# Substitutions in a nanobody against a cytidyltransferase-like protein

The target is a cytidyltransferase-like domain-containing protein. Its binding site centers on a largely hydrophobic strand, flanked by helices bearing charged side chains and followed by a proline-containing loop.

Target sequence: MKLVYSYYVLDIVHKGHLLMMKNAKAIAGDDGKLIVGILTDEAVMEKKEKPILSFEERIELASAIKYVDVAVAQETYSPLPNVKRIKPDILMESTSHDEEAIEKAREYMDSINGKVVVLPYFPSQSSKEIKNSIKERS

Starting nanobody (VHH) sequence: EVQLVESGGGVVQPGGSLRLSCAASGFIISDYFMYWYRQAAGIERELIATISRNGRTVYVDSVKGRFTISRDNSENTMYLQMNSLRAEDTGLYYCARLQRRGNPEMYWGQGTLVTVSS

In silico complex, binder last:
């Protein structure tokens, strides 16, 4: 059974999230599982502002998305603690993430014969751009 | 400056094989993640396969075992060997490279058409 891990804040769900999840599920296949990590408020706040939606709301939303087989908490900004516990076959990364962090993840994934897939950042909409647009309108 | 040119598409019967090529210029192909996408009529482009800088490959499940991505660094060319073709594989096939980190736009080729029909 192929396990694929991807992770998100998921404060405002948009097409970019869905495309990443769709690609991740396409890699896992019908016989595989997509596990989605949802960052806790504390995890997000290591680097960003507190999310607008509660963690409980964000993980419930993730669980409702058709591509997601299992939604779990990610308690740190880095995916590595969850990746070490789960030991997925594939870790999904985004071009929007820090290159040094992606390389650390690749080193760990190599050590367990896993692979990292890096996909493009999805600019048509992002949670940050949507939040900024709302602020500018008010 | 950066250019990607796909070739090798054509008409083939179900169960047949094709080999697509992606000739790159303006950059060294092995320095980048490279991608194959396909697009059926009326559908957004979909990821098929990737090859990393160190040659590791990942496929979407629907093509795994039938398609093989490879590259020839001396020719600066990436390939997609497509075996056991099915009607659902019909579409335009694109190779791609990311423009830069944080930018979702890609450098795309023009595409090469693959038609699987009897």
């Amino acid at each position: 059974m192929k396990l694929v891990y991807s992770y998100y804040v998921l404060d405002i769900v948009h097409k970019g999230h869905l495309l990443m999840m769709k690609n991740a599920k396409a890699i896992a296949g019908d016989d595989g599982k997509l596990i989605v990590g949802i960052l806790t408020d504390e995890a997000v706040m290591e680097k960003k502002e507190k999310p607008i939606l509660s963690f409980e709301e964000r993980i419930e939303l993730a669980s409702a998305i058709k591509y997601v087989d299992v939604a779990v908490a990610q308690e740190t900004y880095s995916p590595l603690p969850n990746v070490k516990r789960i030991k997925p076959d594939i870790l999904m990364e985004s071009t929007s993430h820090d290159e040094e962090a992606i390389e650390k993840a690749r080193e760990y994934m190599d050590s367990i014969n896993g692979k990292v897939v890096v996909l493009p950042y999805f600019p048509s909409q992002s949670s940050k751009e949507i939040k900024n647009s709302i602020k500018e309108r008010s | 400056e950066v250019q990607l040119v796909e070739s090798g598409g054509g008409v083939v019967q179900p169960g047949g094989s094709l080999r697509l090529s992606c000739a790159a210029s303006g950059f060294i192909i092995s320095d980048y993640f490279m991608y194959w996408y396909r697009q059926a009529a009326g559908i957004e482009r979909e990821l098929i396969a990737t090859i990393s800088r160190n040659g590791r490959t990942v496929y979407v499940d629907s093509v795994k075992g039938r398609f093989t991505i490879s590259r020839d660094n001396s020719e600066n060319t990436m390939y997609l060997q497509m075996n056991s073709l099915r009607a659902e594989d019909t579409g335009l096939y694109y190779c791609a490279r990311l423009q830069r980190r944080g930018n979702p736009e890609m450098y795309w080729g023009q595409g090469t058409l693959v038609t699987v029909s009897s």

All structures and binding outcomes here come from computation, not experiment. Numbering is sequential along each chain rather than following an antibody scheme. Each trial modifies the best design so far, called the parent, and is compared with it.

## Trial 1: F33W

The F33W substitution is predicted to enhance affinity for the target. In the binder's CDR1, Phe33 lies against target Arg106 and Val118, whereas Trp33 keeps only Val118. Binder Pro104 also loses contact with target Tyr121 and Pro123, so the contacts do not explain the gain. The variant becomes the parent.

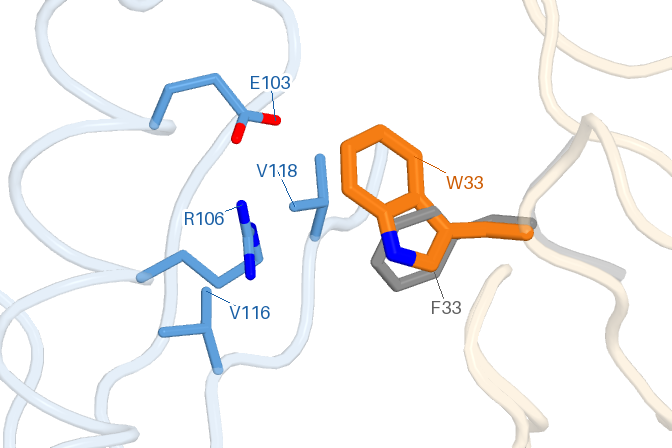
F33W, with the old side chain in gray, the new one in orange, and target Glu103, Arg106, Val116 and Val118 in blue. Throughout, dashed lines are the polar contacts of just the one model drawn; the description keeps to bonds found in a majority of the models.

## Trial 2: V58A

Predicted binding under V58A is severely impaired. Val58 in CDR2 nestles among target Ile27, Ile90, Lys115 and Val117, and with alanine the binder cannot be placed reliably. Removing two methyl groups probably leaves this largely hydrophobic patch underfilled. Val58 stays.

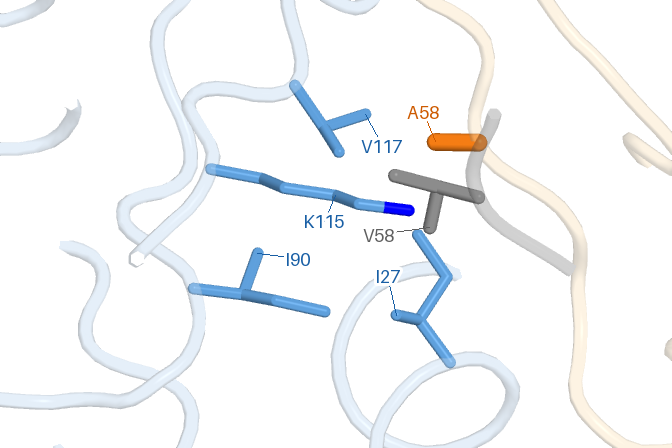
V58A beside target Ile27, Ile90, Lys115 and Val117.

## Trial 3: Y35M+V58E

Y35M+V58E is expected to bind far more loosely than the parent. Tyr35 in CDR1 normally hydrogen-bonds to the backbone of target Val118 and rests against Leu119. The variant yields no dependable pose, but methionine lacks the bonding hydroxyl, and glutamate would bring charge into the nonpolar surroundings of binder position 58. Either could be responsible, and neither is kept.

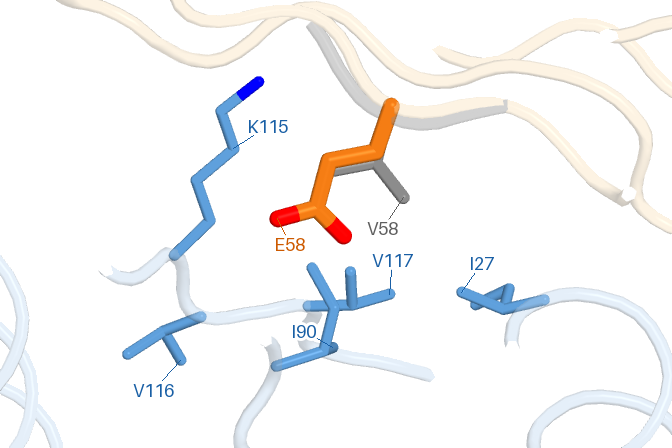
V58E, laid onto the earlier design's pose, with target Ile27, Ile90, Lys115, Val116 and Val117.

## Trial 4: I28T+R56S

For I28T+R56S, the model predicts improved binding. Position 28 in CDR1 makes no consistent target contact with either side chain. In CDR2, Arg56 gives up a salt bridge to target Asp110, and the smaller serine only grazes Lys115. An exposed salt bridge may not repay the cost of desolvating and ordering arginine, although this trial cannot separate the two substitutions. Both are carried forward.

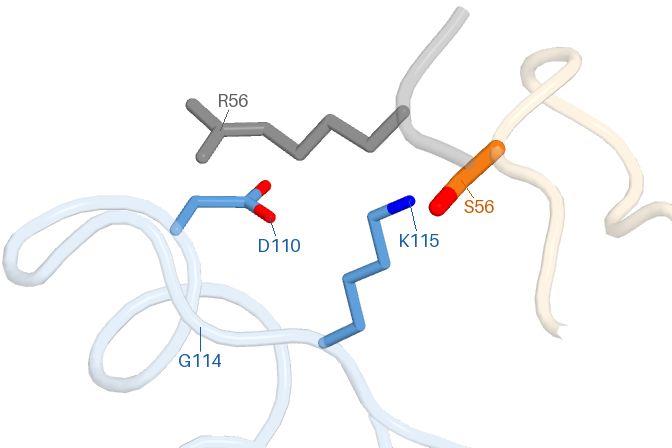
R56S near target Asp110, Gly114 and Lys115.

## Trial 5: W33I

When W33I enters the binder, predicted affinity falls. Both side chains contact target Val118, and binder Arg53 even gains a salt bridge to target Glu103. These contacts offer no clear reason for the decline. The parent keeps Trp33.

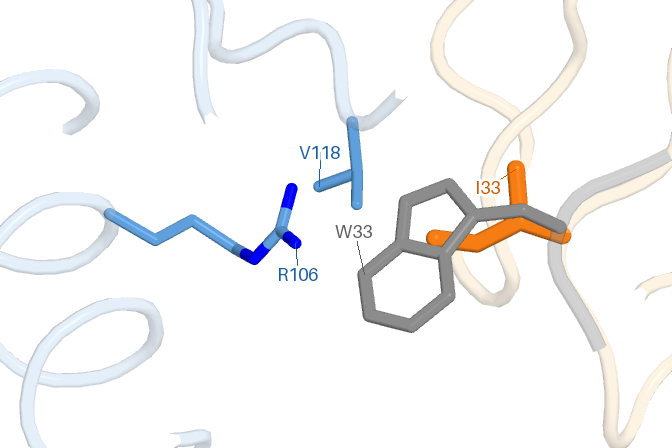
W33I beside target Arg106 and Val118.

## Trial 6: S56R+E105K

The S56R+E105K substitutions are predicted to reduce affinity. Binder Arg56 restores the salt bridge to target Asp110. In CDR3, Glu105 lies against target Pro120 and Phe122 and hydrogen-bonds to the backbone of Tyr121 and Phe122, whereas lysine finds no stable contact. The pose also shifts, making the cause hard to assign from this pair alone. The parent is unchanged.

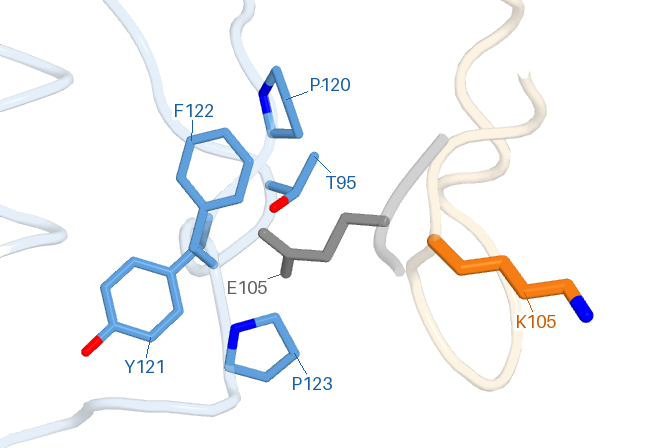
E105K with target Thr95 and Pro120 through Pro123.

## Trial 7: E105K

Predicted binding under E105K alone is essentially preserved. Binder Lys105 loses the glutamate's hydrogen bonds and merely brushes target Gln125 and Ile130, so those bonds appear dispensable. This points to Arg56, alone or in combination, as the liability in trial 6. With no clear gain, Glu105 stays.

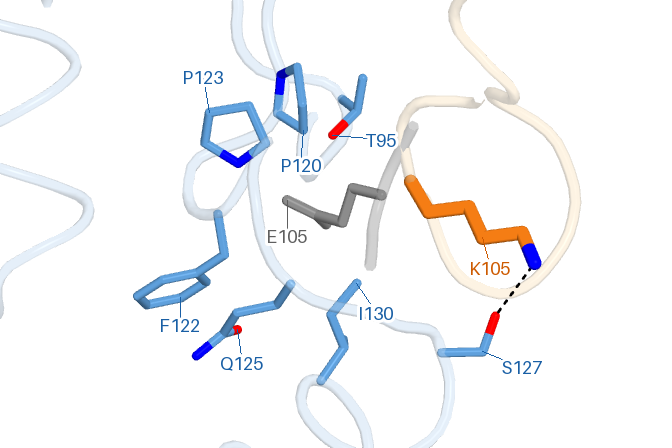
E105K with nearby target residues, including Pro120, Phe122, Gln125 and Ile130.

## Trial 8: P104L

P104L is expected to bind more loosely than the parent. Pro104 in CDR3 contacts target Ser124 and Gln125, while leucine meets Phe122 instead. Binder Asn103 gains a backbone hydrogen bond to target Thr95, and binder Glu105 reaches target Ser126. The loop seems to rearrange in a way that the added contacts do not repay. Pro104 is retained.

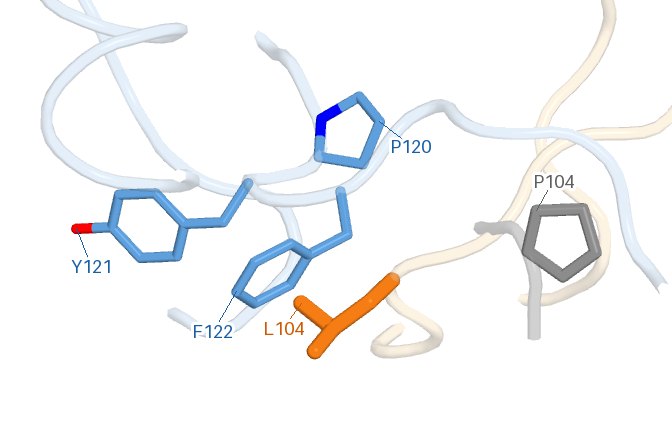
P104L, with the old binder laid onto the new pose, near target Pro120, Tyr121 and Phe122.

## Trial 9: Y35V+P104M

For Y35V+P104M, the model predicts greatly impaired binding. Binder Val35 loses the tyrosine's contacts with target Val118 and Leu119, binder Met104 settles against target Ser96, and the pose shifts. Both variants lacking Tyr35 fare very poorly, suggesting that its ring and hydroxyl matter, but each carries a second substitution. The pair is set aside.

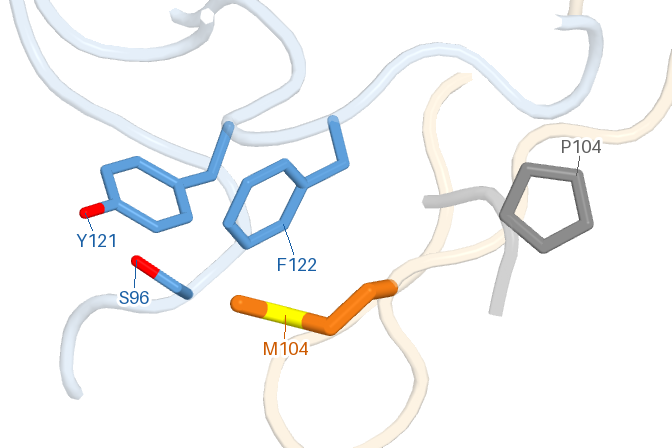
P104M, with the old binder laid onto the new pose, near target Ser96, Tyr121 and Phe122.

## Trial 10: S56G+Y59P

With S56G+Y59P in the binder, computed affinity falls. Gly56 loses the serine's faint contact with target Lys115, while binder position 59 skims target Ile27 before and after. Since the contacts change little, the cost may lie in the CDR2 backbone: glycine adds flexibility, and proline restricts geometry and removes an amide hydrogen. Neither is adopted.

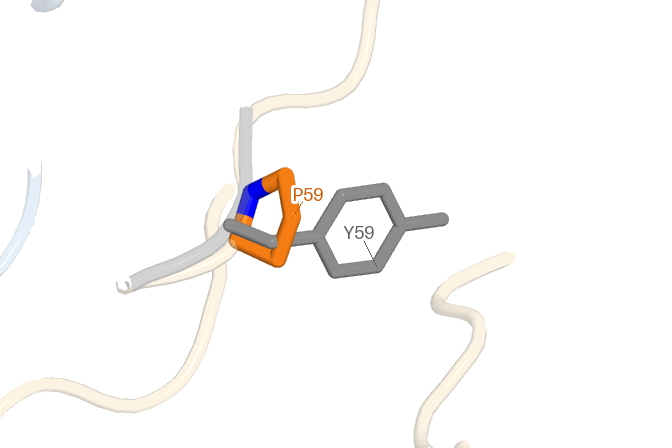
Y59P, with no target residue close enough to be drawn.

## Trial 11: S56R+E105A

The S56R+E105A substitutions reduce predicted affinity. Binder Arg56 pairs with target Asp110 and hydrogen-bonds to the backbone of Gly114, while binder Ala105 retains only a glancing contact with target Pro120. Because position 105 tolerates lysine, arginine at 56 is again the likelier cause, though alanine is not tested alone. The parent stands.

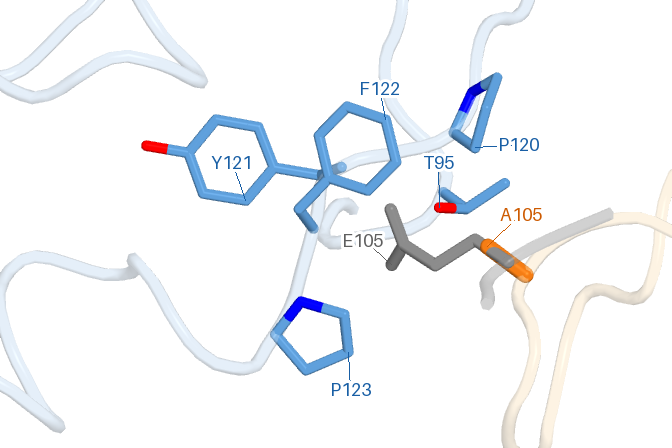
E105A with target Thr95 and Pro120 through Pro123.

## Trial 12: V58A+E105K

Modelled binding under V58A+E105K is severely impaired. Of the valine's target partners, binder Ala58 keeps only a light touch on Val117. Binder Lys105 has no lasting contact, and a new salt bridge from binder Arg53 to target Glu99 does not compensate. Trials 2 and 7 test each substitution separately and implicate V58A, probably through lost hydrophobic packing. Neither is kept.

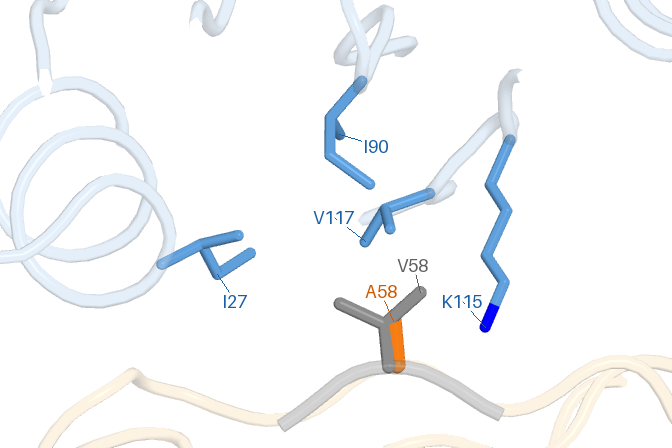
V58A among target Ile27, Ile90, Lys115 and Val117.

## Trial 13: P104E

P104E is predicted to be about indistinguishable from the parent. Binder Glu104 exchanges the proline's packing against target Ser124 and Gln125 for marginal contacts with Thr95, Ser96 and Pro120 through Pro123. Proline thus appears nonessential, and loss of its rigidity alone cannot explain the leucine result. The parent keeps Pro104.

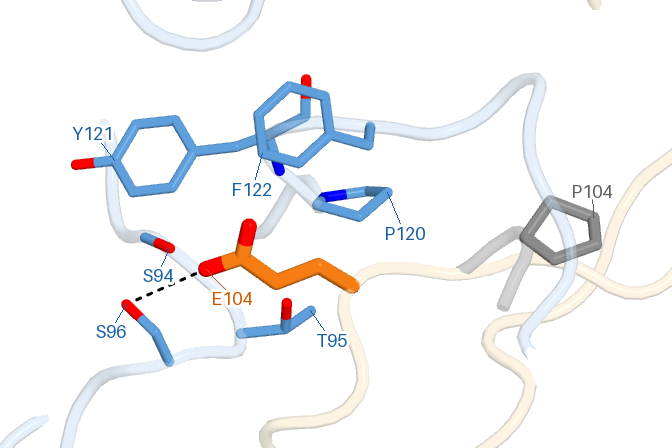
P104E, with the old binder laid onto the new pose, near target Ser94 through Ser96 and Pro120 through Phe122.

## Trial 14: M106A

For M106A, the model predicts impaired binding. Met106 in CDR3 lies against target Pro120 and Pro123, and alanine is probably too short to cover these nonpolar rings. New contacts from binder Glu44, Leu47 and Arg53 to target Leu19, Ile27 and Glu103, respectively, do not offset the loss. Met106 stays.

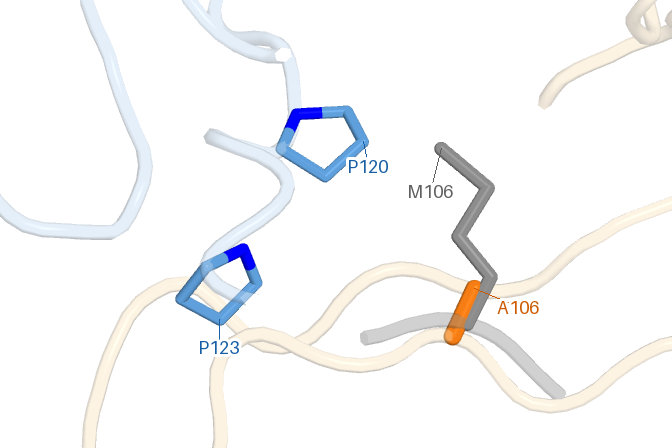
M106A beside target Pro120 and Pro123.

## Trial 15: R53D+T57I

When R53D+T57I enters CDR2, predicted affinity rises. Binder Arg53 has no steady partner in the parent, whereas Asp53 forms a salt bridge with target Arg106. Binder Ile57 preserves the threonine's backbone hydrogen bond to target Lys115.

Nearby, binder Trp33 gains contact with target Arg106, binder Arg100 pairs with target Glu103, and binder Leu98 trades target Pro120 for Val118. Better charge complementarity is a plausible explanation, but neither substitution is tested alone. Both are carried forward.

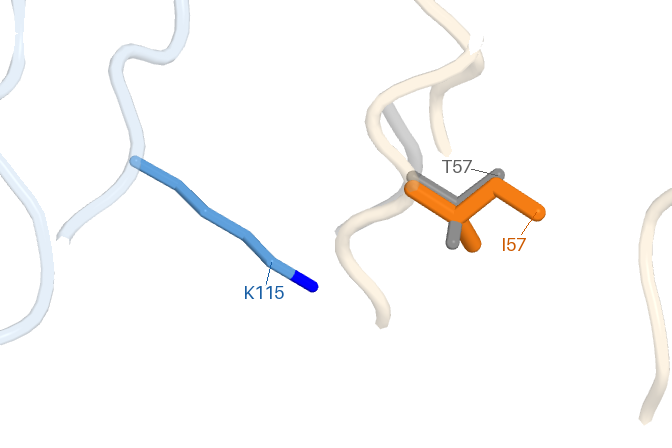
T57I beside target Lys115.

## Trial 16: W33D

The W33D substitution is predicted to be roughly neutral for affinity. Binder Trp33 now contacts target Arg106 and Val116 through Val118, while aspartate only grazes Arg106 and Val118. Binder Arg100 gains packing and a salt bridge with target Glu99, which may compensate. A large ring therefore seems unnecessary in this parent, but without a gain Trp33 remains.

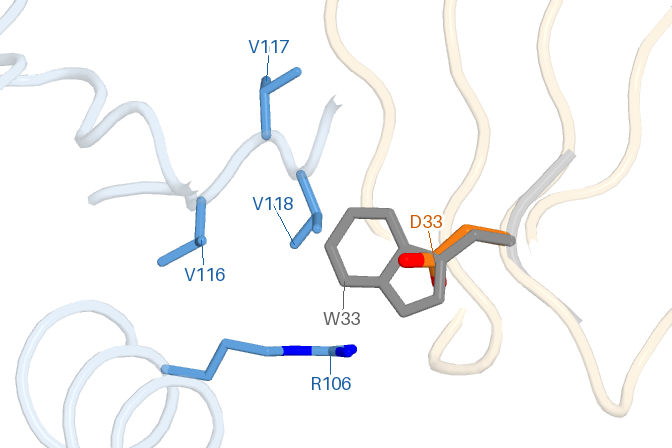
W33D with target Arg106 and Val116 through Val118.

## The final design

The best design carries I28T+F33W+R53D+R56S+T57I. It is predicted to bind far better than the starting nanobody, and its interface is modelled with confidence.

Final sequence: EVQLVESGGGVVQPGGSLRLSCAASGFTISDYWMYWYRQAAGIERELIATISDNGSIVYVDSVKGRFTISRDNSENTMYLQMNSLRAEDTGLYYCARLQRRGNPEMYWGQGTLVTVSS

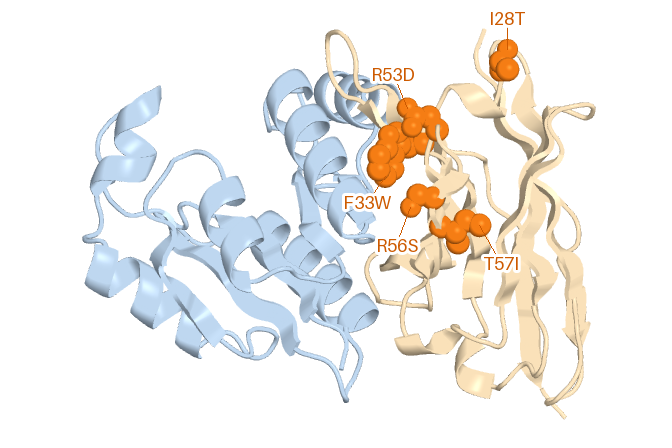
The final complex, with the target in pale blue, the binder in pale orange, and side chains that differ from the start as orange spheres.

## What this target wants from a binder

The predictions favor nonpolar coverage of the target's strand and adjoining loop. The clearest cases are binder Val58, against target Ile27, Ile90 and Val117, and binder Met106, against target Pro120. Alanine is disfavored at both, especially at 58. Binder Tyr35, bonded to the backbone of target Val118, also seems worth preserving, and charge at 58 worth avoiding, although both conclusions rest on paired substitutions.

Around this core, the predictions favor binder Asp53 facing target Arg106, together with Ile57, and serine over arginine at binder position 56. The combination of Gly56 and Pro59 is best avoided. At binder position 33, tryptophan outperforms phenylalanine and isoleucine, yet aspartate matches it in the final background. Binder position 104 accepts glutamate but fares worse with leucine, and 105 accepts lysine. Overall, the predictions favor keeping the hydrophobic core filled and judging each peripheral salt bridge in context, since an added charge pair does not by itself improve a design.